Researcher: The target is methylated-DNA--protein-cysteine methyltransferase from Actinomycetes.

Target sequence: MNDELHERIRAVIADVPAGTVATYGDVAALSGAPSPRMVGRALAEDGHDLPWHRILRANGTPAPHLLHEQLERLRAEGVLADGEKVDLRKYRWRPDGDEPGEDEPPGLF

Starting nanobody: EVQLVESGGGLVQPGGSLRLSCAASGFFFVLSNAIHWVRRAPGKGEELVARIALYSGKTYYADSVKGRFTISADISKNTAYLQMNSLRVEDTAVYYCARGIVYRSGGVLIANLDHWGQGTLVTVSS

In silico complex, binder last:
């Protein structure tokens, strides 16, 4: 993985707001990574200073080896799971605030 | 060093054109980002001139500049642009580039602008 791609992956993960989640696939699409696996590799290599707990598998579940810690950190941010699964319809980050019909500037600037 | 660097400002006559550039240094624009152009005129507060959300390509323009200004970005060059046409004396200001994310919290659209440039002066005068 080249340094530029690695930096882009890290930048997207750092952008995920508290109270929201993204999938490995979401991060790949937003960073230009060729696959979700490359996102997982970047987190394993030096993701300890990132909000890695906000990154879930495509079905809304945590990485298996971090299940308890990830769900605990998410709960502290108001993201609740049903068992081991987070409802992506409710918590998935919407970059650019893609609310239909809203085309006005943000109130906070 | 992490910064945004604006360029392309200067003195221009009314009706003229300028193209501003905003290059990221020490970090990369990614599709989760939105790039903003904000201006400060003498004796006035800040005005959001234009925004582009890099994921969707959706743009916003202040009413005062619609039809005259065009925001764009080239992510591969880590650069955003503001094409300013049909310039007026009222467009005289320091123009700042800012990068961040746009998201909703409690139904409110929030722009979290975490990187700003130093500004570039645009003077429109005879």
């Amino acid at each position: 993985m080249n340094d530029e791609l690695h930096e882009r992956i890290r930048a997207v993960i750092a952008d995920v707001p508290a109270g929201t989640v993204a999938t490995y696939g979401d991060v790949a699409a937003l960073s230009g990574a060729p696959s979700p696996r490359m996102v997982g590799r970047a987190l394993a290599e030096d993701g300890h200073d990132l909000p890695w707990h906000r990154i879930l598998r495509a079905n809304g579940t945590p990485a298996p080896h971090l299940l308890h810690e990830q769900l605990e950190r998410l709960r502290a941010e108001g993201v609740l799971a049903d068992g081991e699964k987070v409802d992506l319809r409710k918590y998935r980050w919407r970059p650019d605030g893609d609310e239909p019909g809203e085309d006005e500037p943000p109130g906070l600037f | 060093e992490v910064q945004l660097v604006e360029s392309g400002g200067g003195l221009v006559q009314p009706g003229g054109s300028l193209r501003l550039s905003c290059a990221a240094s020490g970090f990369f624009f990614v599709l989760s980002n939105a790039i903003h152009w904000v201006r400060r005129a003498p004796g006035k507060g800040e005005e959001l001139v234009a925004r582009i959300a890099l994921y969707s390509g959706k743009t916003y323009y202040a009413d005062s500049v619609k039809g005259r200004f065009t925001i764009s970005a080239d992510i591969s060059k880590n650069t955003a642009y503001l094409q300013m046409n049909s310039l007026r004396v009222e467009d005289t200001a320091v123009y700042y580039c800012a990068r961040g994310i746009v998201y909703r919290s409690g139904g409110v659209l929030i722009a979290n602008l975490d990187h700003w440039g130093q500004g570039t002066l645009v003077t429109v005068s005879s």

Modeller: All structures are computer models, and the effects on binding are predicted from them, not measured.

Researcher: What happens when the binder takes Phe28Thr in CDR1 and Ala111Ser in CDR3?

Modeller: Predicted affinity rises sharply, making this the baseline. Phe28 lay against target Glu4, Glu7 and Arg8, while Ala111 touched target Pro106 and shared a backbone hydrogen bond with target Leu108. Neither replacement holds a steady contact. Binder Ser32 gains target Val12, and binder Ser56 and Lys58 reach target Asp96, although binder Arg99 loses its salt bridge to target Asp15. The interface seems to resettle, and neither swap can be credited alone.

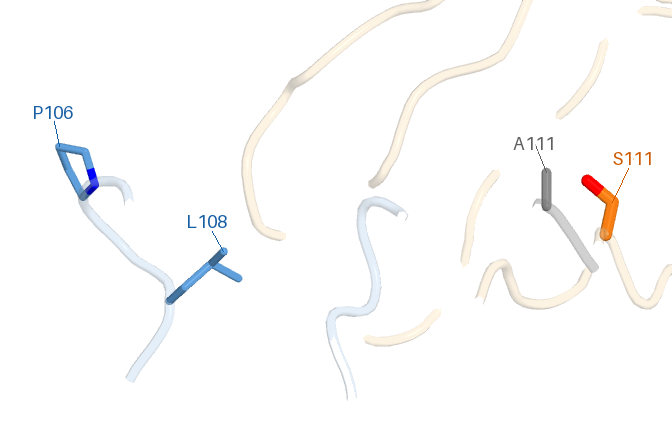
Ala111Ser near target Pro106 and Leu108, with the old side chain gray, the new one orange and target residues blue. These views use one predicted model apiece and draw its polar contacts as dashes; the discussion ignores those that don't recur across predictions.

Researcher: What about Lys58Arg in CDR2 with Ile101Thr in CDR3?

Modeller: The pair is predicted to be very harmful, so the baseline stays. Lys58 formed salt bridges with target Asp96 and Asp98; arginine keeps the charge but only rests against Asp98. Ile101 touched target Asp15, Pro17 and Trp93, and the smaller, more polar threonine loses Pro17. Either loss could matter.

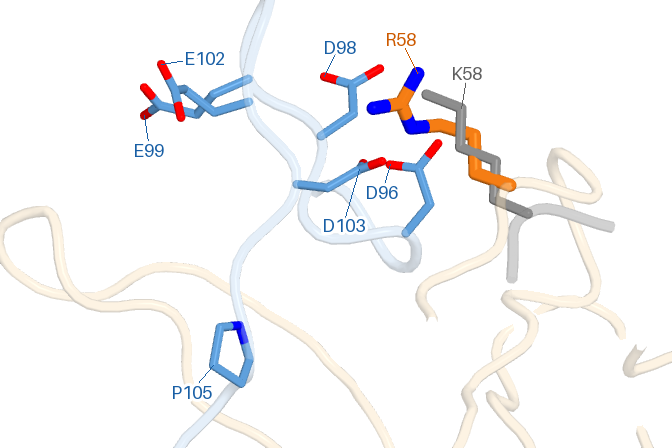
Lys58Arg near target Asp96 and Asp98.

Researcher: And Ala34Ser in CDR1?

Modeller: It is predicted to be helpful and joins the baseline. Alanine had no stable contact, whereas serine grazes target Pro95, and binder Val102 now meets target Asp96. The small polar side chain may help the binder settle against this target loop.

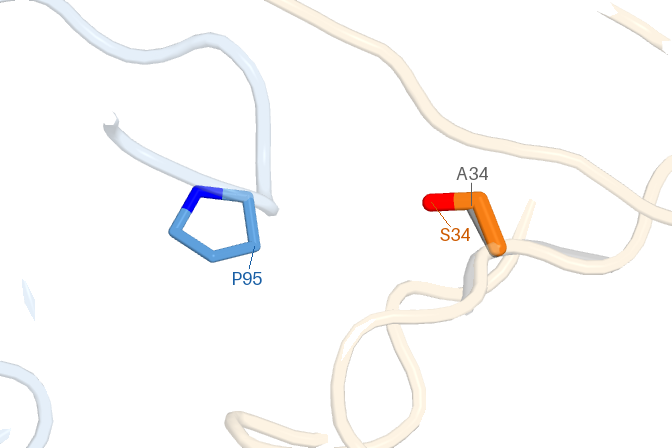
Ala34Ser beside target Pro95.

Researcher: The next step combines Tyr55Phe in CDR2 with Ile101Met.

Modeller: Predicted affinity falls steeply, and both are dropped. Tyr55 leaned on target Leu30 and Leu108, and Ile101 on target Asp15, Pro17 and Trp93. The swaps remove a hydroxyl and exchange a branched side chain for a flexible one, but the variant cannot be placed reliably, leaving the cause open.

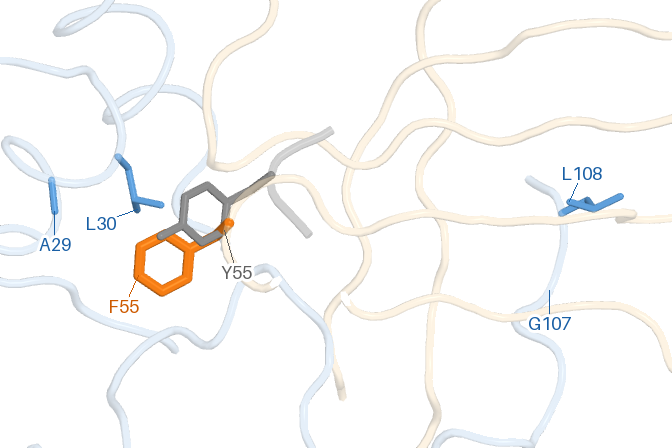
Tyr55Phe near target Leu30 and Leu108.

Researcher: How do Ile101His and Arg104Leu fare, both in CDR3?

Modeller: They are predicted to be strongly harmful and are not kept. Arg104 made a salt bridge with target Glu99 and a hydrogen bond to the backbone of target Gly97. Leucine's side chain can do neither, and histidine puts a polar ring in isoleucine's place. Without a dependable pose, these remain possible explanations.

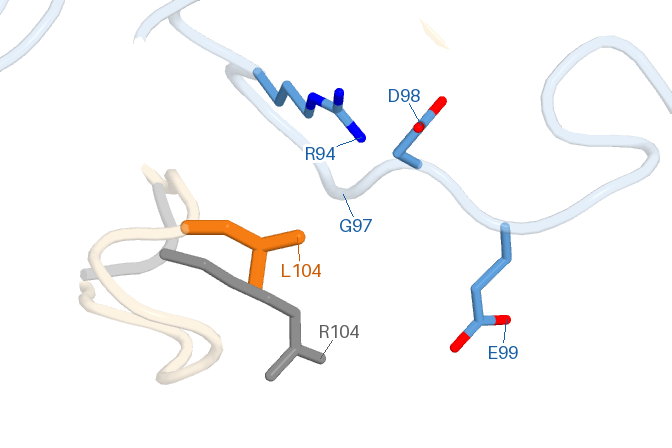
Arg104Leu near target Gly97 and Glu99.

Researcher: What about Ile101Pro and Arg104Tyr at those same positions?

Modeller: Predicted affinity falls a long way, so the baseline stands. Pro101 retains target Asp15 and Trp93 but loses target Pro17. Tyr104 trades the salt bridge with target Glu99 for a hydrogen bond and touches target Pro100. Binder Tyr55 and Val102 also lose contacts, and binder Asp114 approaches the similarly charged target Asp15. Proline may distort CDR3, though this step cannot separate the swaps.

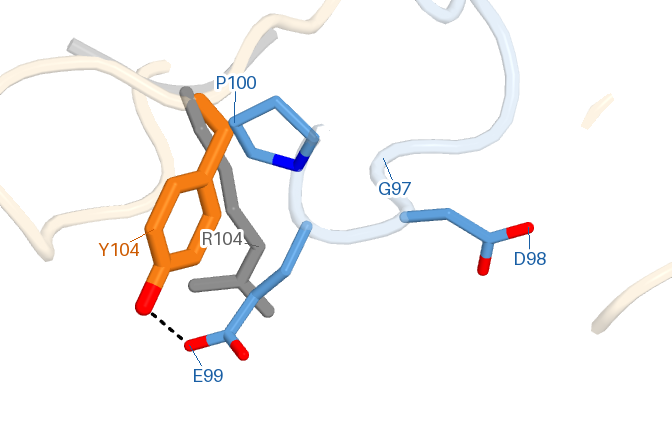
Arg104Tyr near target Glu99 and Pro100.

Researcher: And Leu31Val in CDR1 with Lys58Asn?

Modeller: That combination is predicted to be very harmful and is set aside. Leu31 nestled against target Leu30, their backbones hydrogen bonded, while Lys58 formed a salt bridge with target Asp98. Valine is shorter and asparagine uncharged, so both anchors may suffer, but the new arrangement is too uncertain to tell.

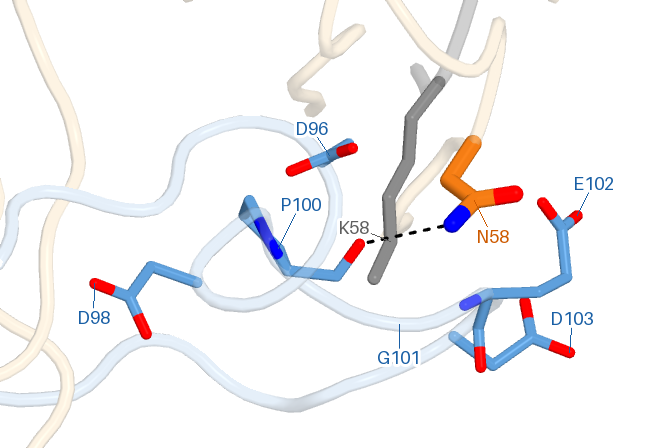
Lys58Asn near target Asp96 and Asp98.

Researcher: What does Asn33Ala in CDR1 do alongside Arg104Tyr?

Modeller: Predicted affinity rises, and both enter the baseline. Ala33 gives up asparagine's hydrogen bond and only brushes target Asp15, but binder Ser32 now presses against that aspartate and binder Arg99 regains its salt bridge to it, despite binder Asp114 nearby. Tyr104 loses arginine's polar bonds and lies along target Asp98, Glu99 and Pro100, where a flat ring may fit well. This suggests that proline was the main problem in the earlier tyrosine pairing.

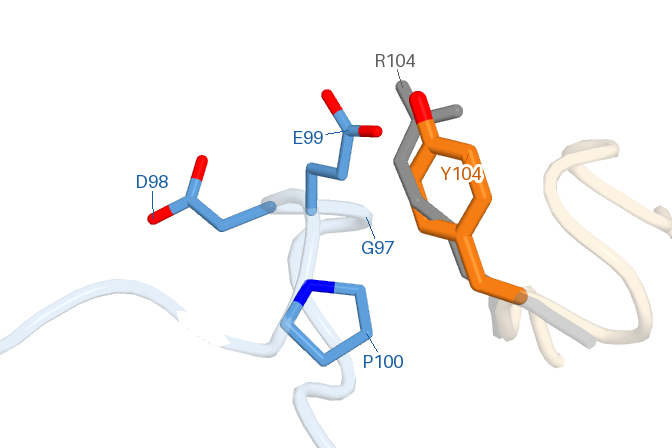
Arg104Tyr beside target Asp98, Glu99 and Pro100.

Researcher: Next come Ser56Ala in CDR2 and Leu109Tyr in CDR3.

Modeller: Predicted affinity falls sharply, so neither stays. Binder position 56 skims target Asp96 either way. Tyr109 keeps leucine's contact with target Gly97 and adds a hydrogen bond to its backbone, while binder Tyr104 loses target Asp98. These modest changes do not explain so large a fall.

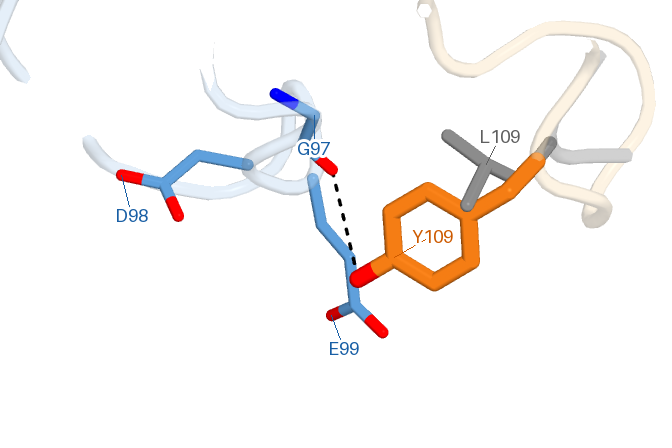
Leu109Tyr near target Gly97 and Asp98.

Researcher: What about Tyr103Phe alone, in CDR3?

Modeller: It is predicted to be harmless, with no clear gain, so the baseline keeps tyrosine. Both rings rest on target Pro17, and phenylalanine also reaches target Thr20. The hydroxyl appears dispensable.

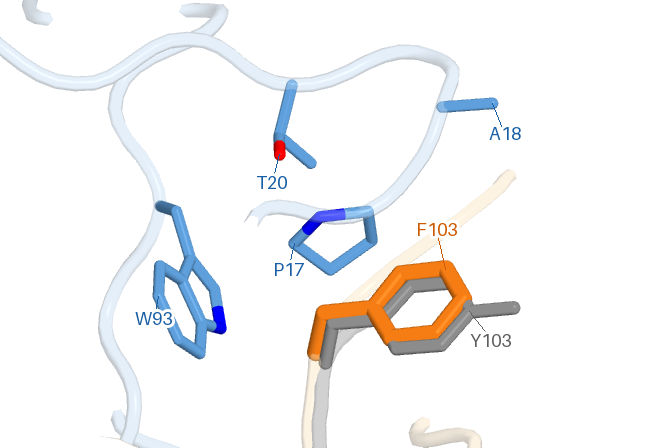
Tyr103Phe beside target Pro17 and Thr20.

Researcher: And Ile101Lys with Tyr104Asn?

Modeller: Predicted affinity falls heavily, and both are discarded. No trustworthy pose emerges. Lysine brings a charge to the largely nonpolar surface of target Pro17 and Trp93, while asparagine lacks the ring that lay along target Asp98 to Pro100. Either could be costly.

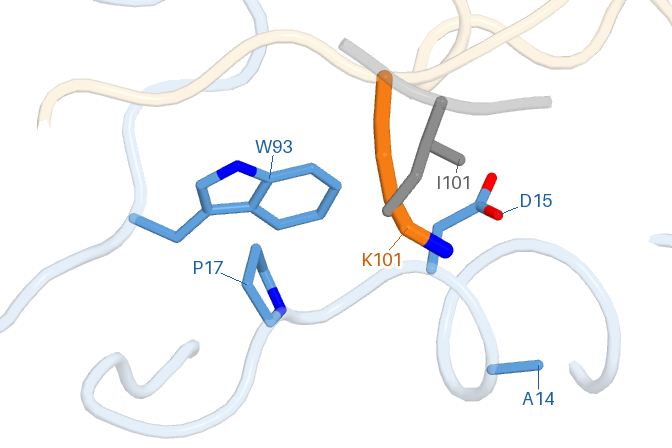
Ile101Lys near target Asp15, Pro17 and Trp93.

Researcher: How does Ser56Glu with Leu109Asn compare?

Modeller: This step is predicted to be severely harmful, leaving the baseline unchanged. Ser56 sat at the edge of target Asp96, which might repel glutamate, and asparagine may not reproduce leucine's fit against target Gly97. The variant's placement is too doubtful to confirm either idea.

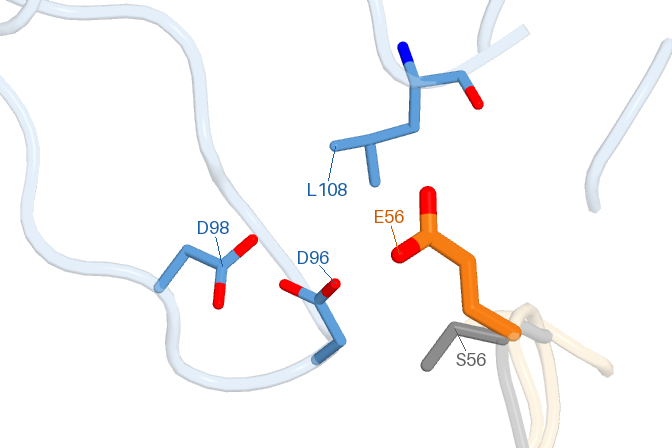
Ser56Glu, laid onto the earlier design's pose, near target Asp96 and Asp98.

Researcher: What follows from Leu31Phe and Ser32Thr in CDR1?

Modeller: A large fall in predicted affinity, so neither is retained. Phe31 still touches target Leu30 but loses the backbone hydrogen bond. Thr32 preserves serine's contacts, including its hydrogen bond to target Asp15, and adds target Leu30. However, binder Val30 loses target Arg8 and Val12, suggesting that the extra bulk eases CDR1 off that helix.

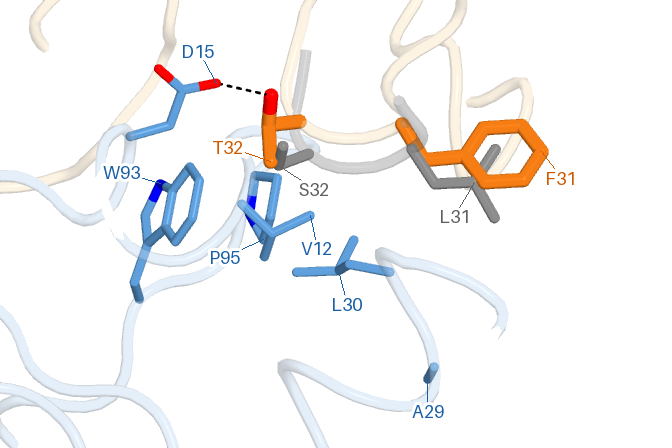
Ser32Thr and Leu31Phe near target Val12, Asp15, Leu30 and Trp93.

Researcher: And Ser32Leu by itself?

Modeller: It is predicted to be highly harmful, and serine stays. Ser32 fits among target Val12, Asp15 and Trp93, hydrogen bonding to the aspartate. Leucine has no hydroxyl and is probably too large, although there is no reliable pose to show it.

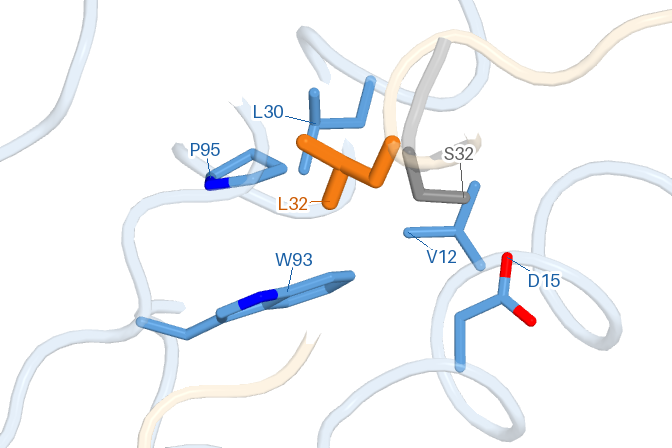
Ser32Leu, laid onto the earlier design's pose, among target Val12, Asp15 and Trp93.

Researcher: What if Thr28Phe and Tyr104Arg restore two starting residues?

Modeller: Predicted affinity falls, so the baseline holds. Thr28 only grazed target Arg8, and phenylalanine meets target Glu4 instead. Binder Arg104 forms a salt bridge with target Glu104, replacing tyrosine's contacts along target Asp98 to Pro100. The pose shifts too, so the cost cannot be assigned to one swap.

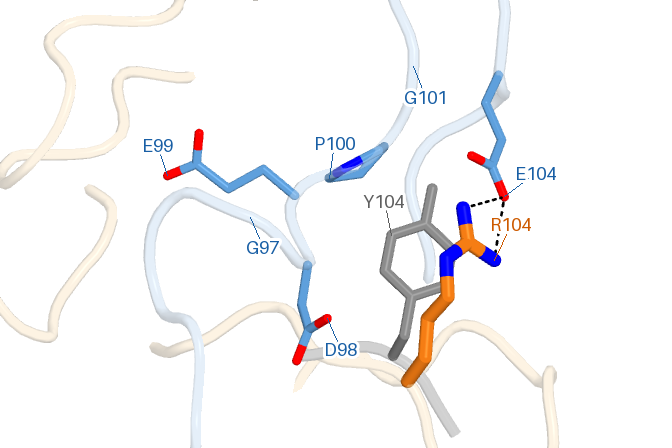
Tyr104Arg near target Asp98, Glu99, Pro100 and Glu104.

Researcher: What about Leu31Ile with Arg99His in CDR3?

Modeller: Together they are predicted to be very harmful and are not adopted. Isoleucine branches closer to the backbone and could disturb the pairing with target Leu30. Histidine, shorter and mostly neutral, is unlikely to keep arginine's salt bridge to target Asp15. Both are inferences, since the variant has no convincing placement.

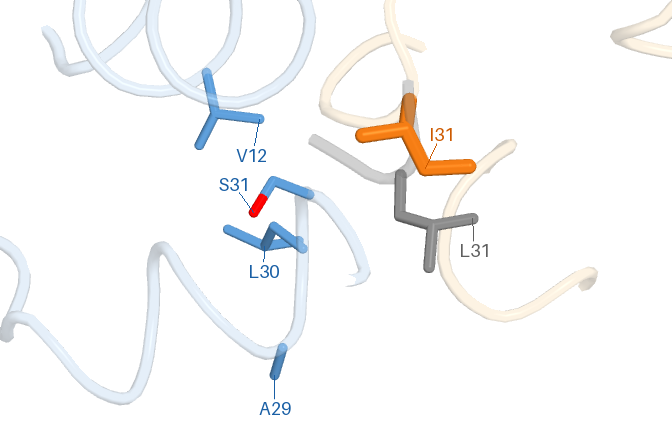
Leu31Ile near target Ala29 and Leu30.

Researcher: Which design comes out best overall?

Modeller: The one carrying Phe28Thr, Asn33Ala, Ala34Ser, Arg104Tyr and Ala111Ser. Its predicted affinity is far above the start's, with moderate confidence in the modelled interface.

Final sequence: EVQLVESGGGLVQPGGSLRLSCAASGFTFVLSASIHWVRRAPGKGEELVARIALYSGKTYYADSVKGRFTISADISKNTAYLQMNSLRVEDTAVYYCARGIVYYSGGVLISNLDHWGQGTLVTVSS

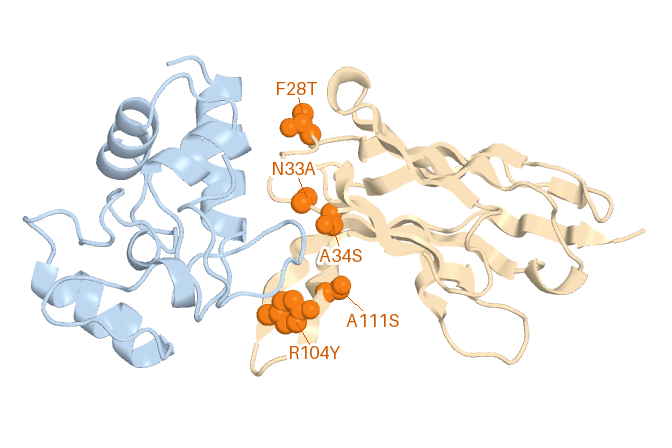
The final complex, with the target pale blue, the binder pale orange and side chains that differ from the start as orange spheres.

Researcher: So what does this target want from a binder?

Modeller: Against the target's helices, the predictions favor nonpolar Val30 and Leu31 in the binder, with a small, hydrogen-bonding Ser32 and a positive Arg99 facing target Asp15. Binder Ile101 covers target Pro17 and Trp93, and either tyrosine or phenylalanine serves at binder position 103. Along the target's acidic loop, they favor binder Lys58 for charge, Tyr104 for its broad ring and a small Ser34.

The predictions argue most directly against bulk at binder position 32. Replacing binder Leu31, Lys58 or Ile101, or Ser56 and Leu109 together, also looks risky, though that evidence comes entirely from paired swaps.